Client: A phenylalanine set among prolines in a target loop catches my eye. The target is an N-acetylmuramoyl-L-alanine amidase from Pseudomonadota: MKWHPSPNFAPRTETIRYVIVHGTWMDDDASALQRLCDTQAEVSCHYMITYDAETIQLVKDDDVAWHAGKSQWGDLESLNKHSIGIEISYQGEASNEPYLEAQYEALEALLTDLLHQHRIPPENVLGHSDIAPHRKDDPGRHFDWARLERKGLAAPWVPSDLEPIEAIRAKGYRGDDKEILMAFQRRYLPNYVTGELCPITAAFIKGEPEAEMPTS

The starting minibinder has 71 residues: QVKKMTEKELLELFKKRMAKEARDDGDDDPDSYKHLEKYKTVEDMNPKDRKLFDKFAARMQEYLQYEAENQ

The two are predicted to dock like this:
């Protein structure tokens, strides 16, 4: 694992309980690294997985990196203090490209080590969009969460009898109804990121048989 | 040139970084670390704060050494 230190860190005073997955939204790894190490930008992450699927560590796990920004999950409002941040090089939603197979392999190896080392349950592996739905969409609808779920590195949705918006909030999402619906759909229903409570979304939340696709 | 930070400079940076943590993470109490402002020297620090400072200072010095060796 390559070490490329960032000066953008603070002392950690809280237990690490979460991993937050990000996309860089940048098409150049050198520029992304420069930004994550720029004292004026005041941003960083613990780990970066490049377009070549190289894993680079920028901040030690027992220091706080500045990756989450203004965020919330359940009642927790200080996600940086409680988490590891992983940045994966990716161009953004407009590309419509998948993340690379080698990037997933690198991420899965890293998550396996982090979840074991820090005793983090799969349900605490989240995307930036999950904790900051009002301002962030990364790692985006093209990130294959189901792949991580099959490997026990993220948790699948647990069906709920609560009203749909209430179920989403009970999971931990905070924000306006449309914001948290968009975030939920990016995470669990990436083909239906509408921000609306459609029949497919409602059925998924309740664990009911999948609603029939609308006829176009 | 190898850039080094004095203990006083590291103490002031530590205070600034802890204040940033209180503000940027949405902490309900932005004054969570305001008591650090009273420390004029590291010898004034209580054991808990001193341990946290020593860790921070060591990490920052490691970064500065890396930067100097790699331009």
């Amino acid at each position: 694992m390559k070490w490329h230190p960032s000066p953008n860190f603070a002392p950690r005073t809280e237990t690490i309980r979460y991993v937050i997955v990000h996309g860089t939204w940048m098409d150049d790894d050198a520029s992304a690294l420069q930004r994550l190490c720029d004292t004026q930008a005041e941003v960083s992450c613990h780990y970066m997985i490049t377009y070549d699927a190289e894993t680079i560590q920028l901040v030690k796990d027992d220091d706080v990196a500045w990756h989450a920004g203004k965020s919330q999950w359940g009642d927790l409002e200080s996600l940086n203090k409680h988490s590891i941040g992983i940045e994966i090089s990716y161009q953004g939603e407009a590309s419509n490209e998948p993340y690379l197979e080698a990037q997933y392999e690198a991420l899965e190896a890293l998550l396996t080590d982090l979840l074991h080392q820090h005793r983090i349950p799969p349900e605490n592996v989240l995307g930036h969009s999950d904790i900051a739905p009002h301002r962030k969409d990364d790692p985006g609808r093209h990130f294959d969460w189901a792949r991580l779920e099959r490997k026990g590195l993220a948790a699948p949705w647990v069906p709920s009898d609560l009203e749909p918006i209430e179920a989403i909030r009970a999971k931990g999402y905070r924000g306006d109804d449309k914001e948290i619906l968009m975030a939920f759909q990016r995470r669990y229903l990436p083909n239906y990121v509408t921000g609306e409570l459609c029949p497919i979304t409602a059925a998924f939340i309740k664990g009911e048989p999948e609603a029939e696709m609308p006829t176009s | 040139q190898v850039k080094k930070m004095t203990e006083k400079e590291l103490l002031e940076l530590f205070k600034k970084r802890m204040a940033k943590e209180a503000r940027d993470d949405g902490d309900d109490d932005p004054d969570s670390y305001k008591h650090l402002e009273k420390y004029k020297t590291v010898e004034d620090m209580n054991p808990k704060d001193r341990k946290l400072f020593d860790k921070f200072a060591a990490r920052m010095q490691e970064y500065l050494q890396y930067e100097a060796e790699n331009q």

How do they meet?

Consultant: Binder helices 1 and 3 lie against that loop, around target Phe9 and Pro11. Every structure and binding outcome here is a computer prediction rather than a measurement.

Client: What do R17N, L52A and R59K do together?

Consultant: They make a far poorer predicted binder than the start. Binder Asn17 keeps arginine's backbone hydrogen bonds, but in helix 3, Ala52 loses target Thr13. Binder Lys59 leaves target Lys60 and pairs with Asp62, which loses its bonds to binder Lys55. No single change can be blamed.

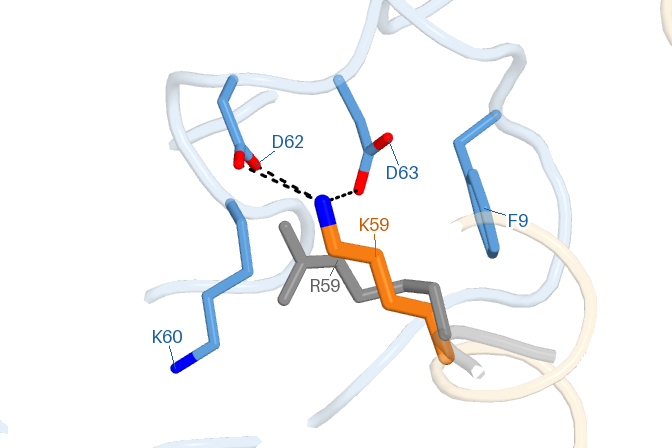
R59K near target Phe9, Asp62 and Asp63, with the old side chain gray, the new orange and the target blue. In every panel, a dashed line is a polar contact in that particular model; the text follows the consensus of the predictions, so the two can differ.

Client: And G26L, L52P and R59P?

Consultant: This design is also a far poorer predicted binder. Loop residue 26 remains peripheral, while the prolines give up packing on target Thr13 and the salt bridge to Asp63. They may also distort helix 3.

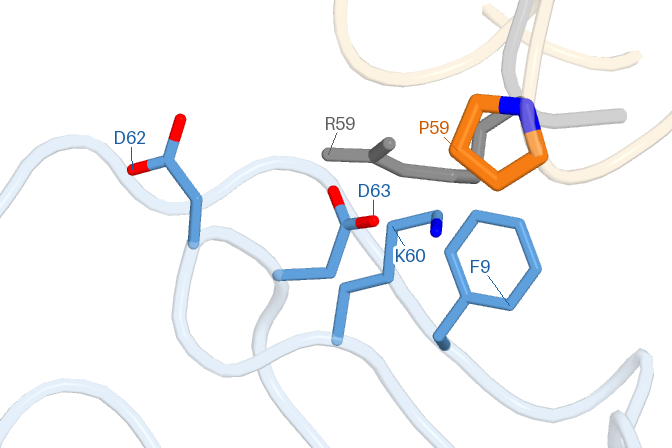
R59P beside target Phe9, Lys60, Asp62 and Asp63.

Client: What about E21T?

Consultant: Predicted binding is about level, so the start remains the running best. In helix 1, threonine preserves glutamate's hydrogen bond to target Trp66 and trades packing on Ala10 for Lys81.

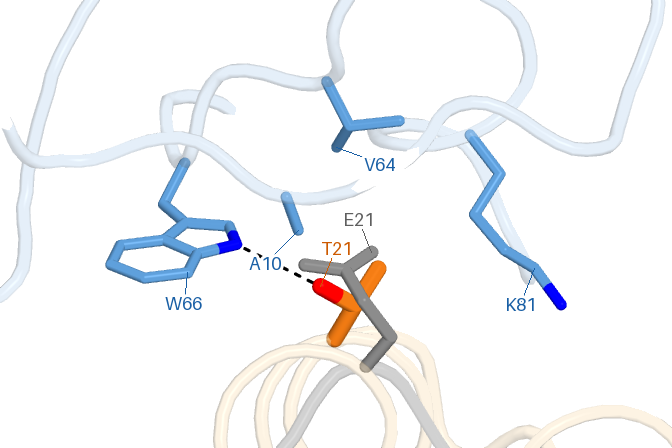
E21T with target Ala10, Trp66 and Lys81.

Client: Suppose E21T comes with D25S and Y66W?

Consultant: That is a better predicted binder, and all three changes carry forward. Binder Ser25 still touches target Ser78, though the backbone hydrogen bond goes. The binder's larger Trp66 ring covers target His4 as well as Pro5. Since E21T alone is neutral, the gain probably involves one or both of the others.

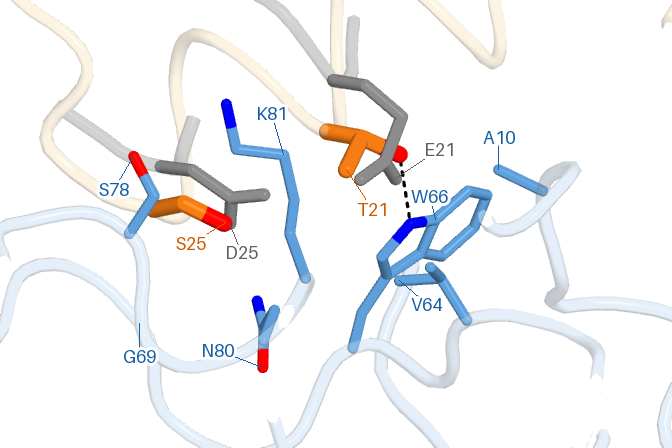
D25S and E21T near target Trp66, Ser78 and Lys81.

Client: How does L52I fare on that background?

Consultant: It roughly matches the running best and is not kept. Isoleucine, similarly hydrophobic, retains target Thr13 and adds Pro11 without evident benefit.

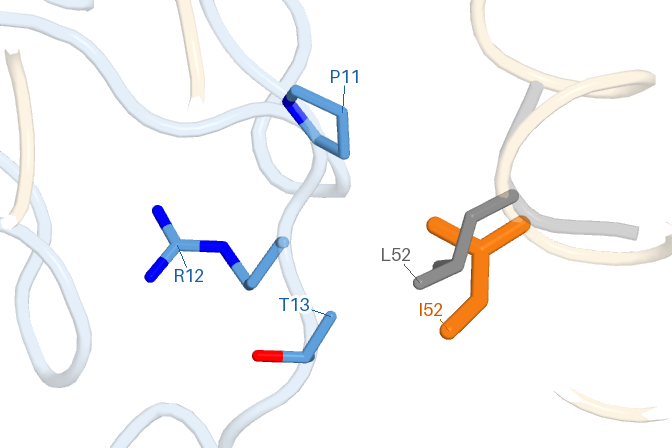
L52I beside target Pro11, Arg12 and Thr13.

Client: What of T21A, K55A and W66Y?

Consultant: A poorer predicted binder results. The alanines forfeit the hydrogen bond to target Trp66 and the bonds to Asp62, while binder Tyr66 hydrogen-bonds to target His4 instead of packing against it. Any of these could contribute.

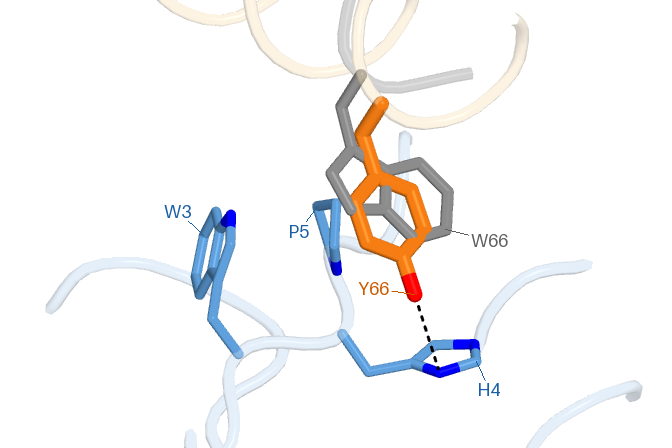
W66Y beside target Trp3, His4 and Pro5.

Client: And L52E?

Consultant: It is a poorer predicted binder. Glutamate touches target Thr13 just as leucine does, so the contacts don't explain it. Given that isoleucine is tolerated, I infer that this spot prefers a hydrophobic side chain to a carboxylate.

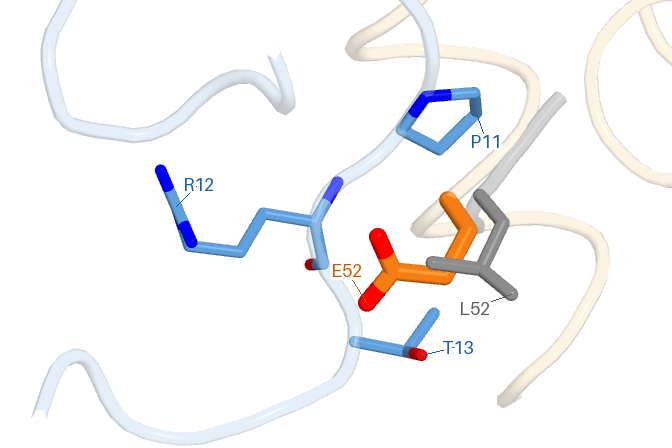
L52E beside target Pro11, Arg12 and Thr13.

Client: What happens with R17E, G26A and R59Y?

Consultant: The design is a far poorer predicted binder. It cannot be placed reliably, so its contacts are unknown. It removes both the arginine bonding to the target backbone at Pro7 and Phe9 and the one pairing with Asp62 and Asp63.

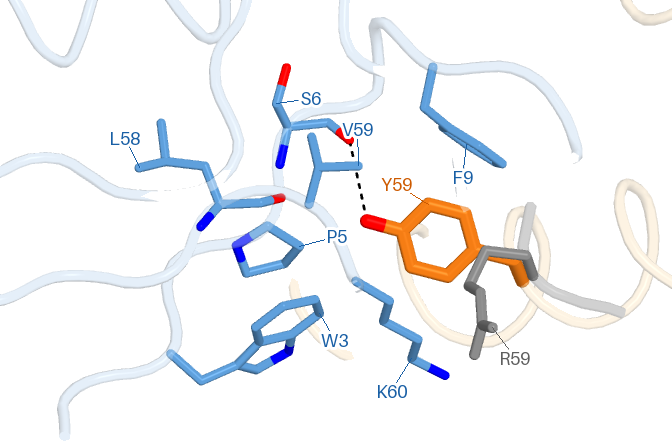
R59Y with target Trp3, Phe9 and Lys60.

Client: How about T21Y?

Consultant: That gives a poorer predicted binder. Tyrosine gains hydrogen bonds to target Thr13 but loses the one to Trp66, and binder Phe14, Arg17 and Ser25 each shed packing. The bulky ring may shift helix 1.

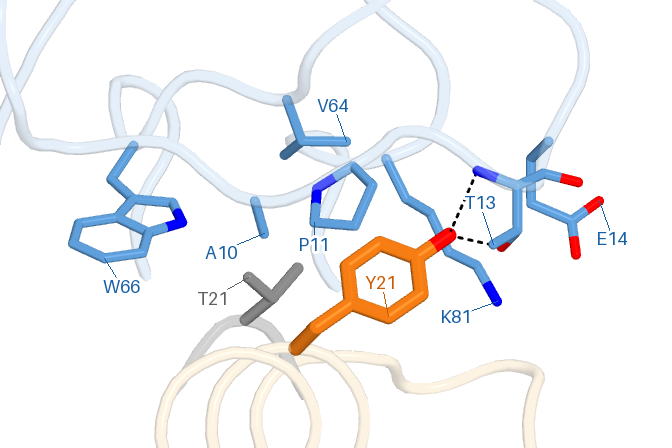
T21Y among target Thr13, Val64, Trp66 and Lys81.

Client: And M18K, D27E and R59L?

Consultant: Together they yield a far poorer predicted binder. Binder residues 18 and 27 keep their respective target partners, Pro11 and Lys81. Leu59 holds only target Phe9, having no charge for Asp62 and Asp63. I suspect that loss, though it isn't isolated.

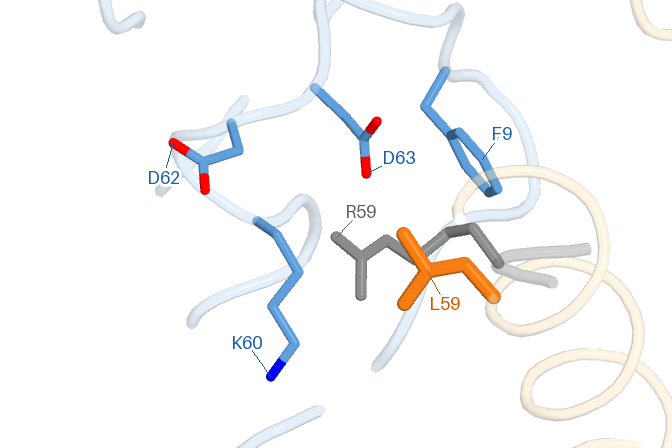
R59L near target Phe9, Asp62 and Asp63.

Client: What do D31E, K38E and M60R do?

Consultant: Predicted binding hardly moves, and the running best stands. Binder positions 31, in a loop, and 38, in helix 2, have no lasting target contact either way. Arg60 only grazes target Pro7 and Phe9, so methionine's packing on Phe9 looks dispensable.

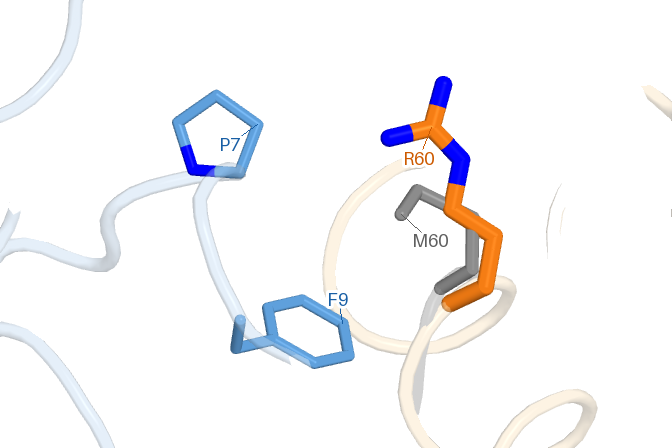
M60R beside target Pro7 and Phe9.

Client: What about F56L?

Consultant: It is neither a better nor a poorer predicted binder, and is left behind. Leucine rests against target Phe9 and Pro11 as phenylalanine does, suggesting that this helix 3 position needs no aromatic ring.

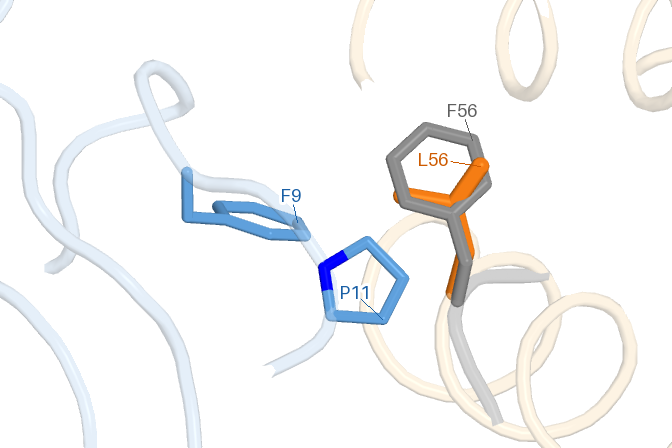
F56L against target Phe9 and Pro11.

Client: And K20H, T21I and S25N?

Consultant: These helix 1 changes make a poorer predicted binder. His20 loses lysine's hydrogen bond to the target's Glu42 backbone, and Ile21 has no hydroxyl for target Trp66. Asn25 gains a bond to target Ser78, apparently without compensating.

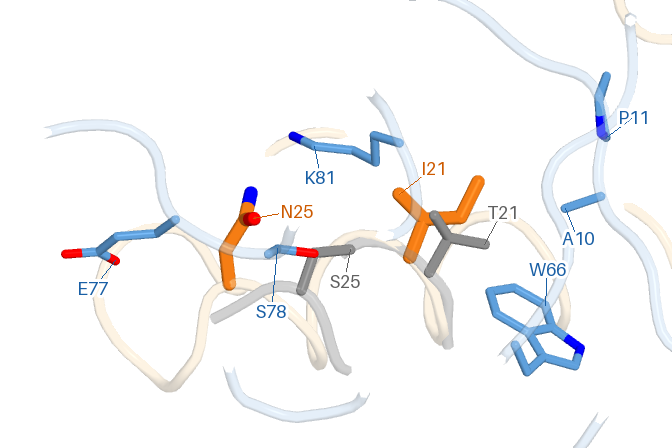
S25N and T21I near target Trp66, Ser78 and Lys81, with the old binder overlaid on the new pose.

Client: How do M18S, F56Y and Y63F fare?

Consultant: The result is a poorer predicted binder. Small Ser18 scarcely reaches target Pro11, where methionine packs. Binder Tyr56 still meets target Phe9 and Pro11, and Phe63 still lies along target Pro5 to Pro7. Lost packing is plausible, but the added or removed hydroxyl could matter too.

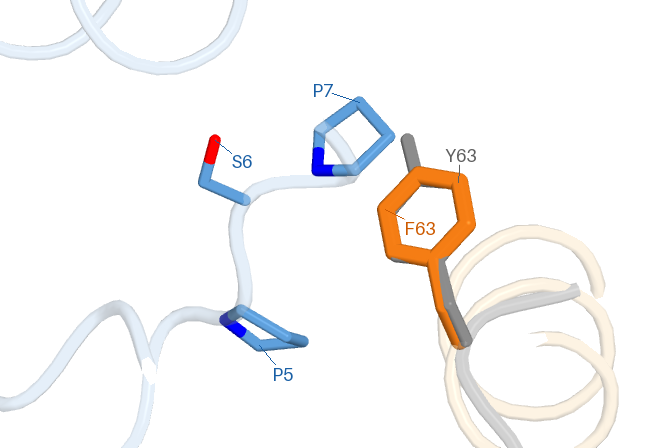
Y63F along target Pro5, Ser6 and Pro7.

Client: What does R17A do?

Consultant: It makes a better predicted binder and is kept. Alanine gives up the hydrogen bonds to the target backbone at Pro7 and Phe9 yet still nestles against Ala10 and Trp66. Binder Arg23 gains a salt bridge with target Glu42, and binder Asp24 meets target Gly69. Perhaps the smaller side chain lets helix 1 settle differently.

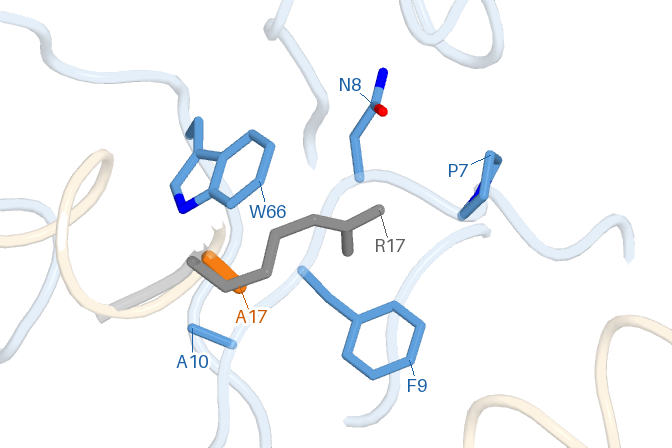
R17A among target Pro7, Phe9, Ala10 and Trp66.

Client: Which design comes out best overall?

Consultant: The one carrying R17A, E21T, D25S and Y66W, a far better predicted binder than the start, with a confidently modelled interface: QVKKMTEKELLELFKKAMAKTARDSGDDDPDSYKHLEKYKTVEDMNPKDRKLFDKFAARMQEYLQWEAENQ

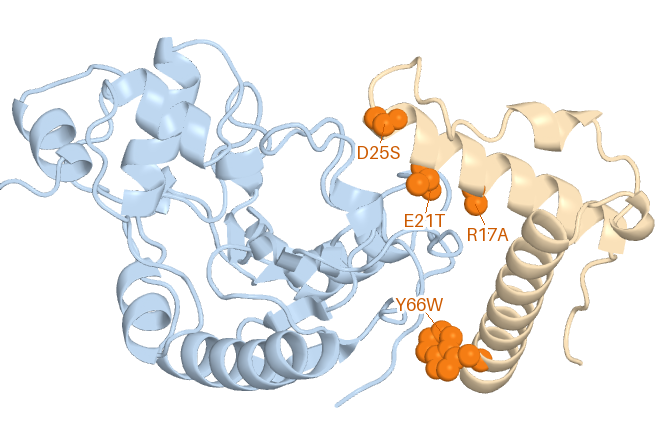
The final complex, with the target pale blue, the binder pale orange and changed side chains as orange spheres.

Client: So what does this target want?

Consultant: The predictions favor hydrophobic cover for target Phe9 and Pro11, supplied by binder Phe14, Met18, leucine or isoleucine at 52, and phenylalanine or leucine at 56. Binder Tyr63 and Trp66 extend that cover over target His4 to Pro7. In helix 1, they favor small alanine at 17 and, at 21, a hydrogen-bond partner for target Trp66.

They also favor keeping binder Lys55 and Arg59 opposite target Asp62 and Asp63. Every design replacing Arg59 is a far poorer predicted binder, although other changes always come along. Avoid glutamate at binder position 52, tyrosine at 21 and, probably, prolines in helix 3.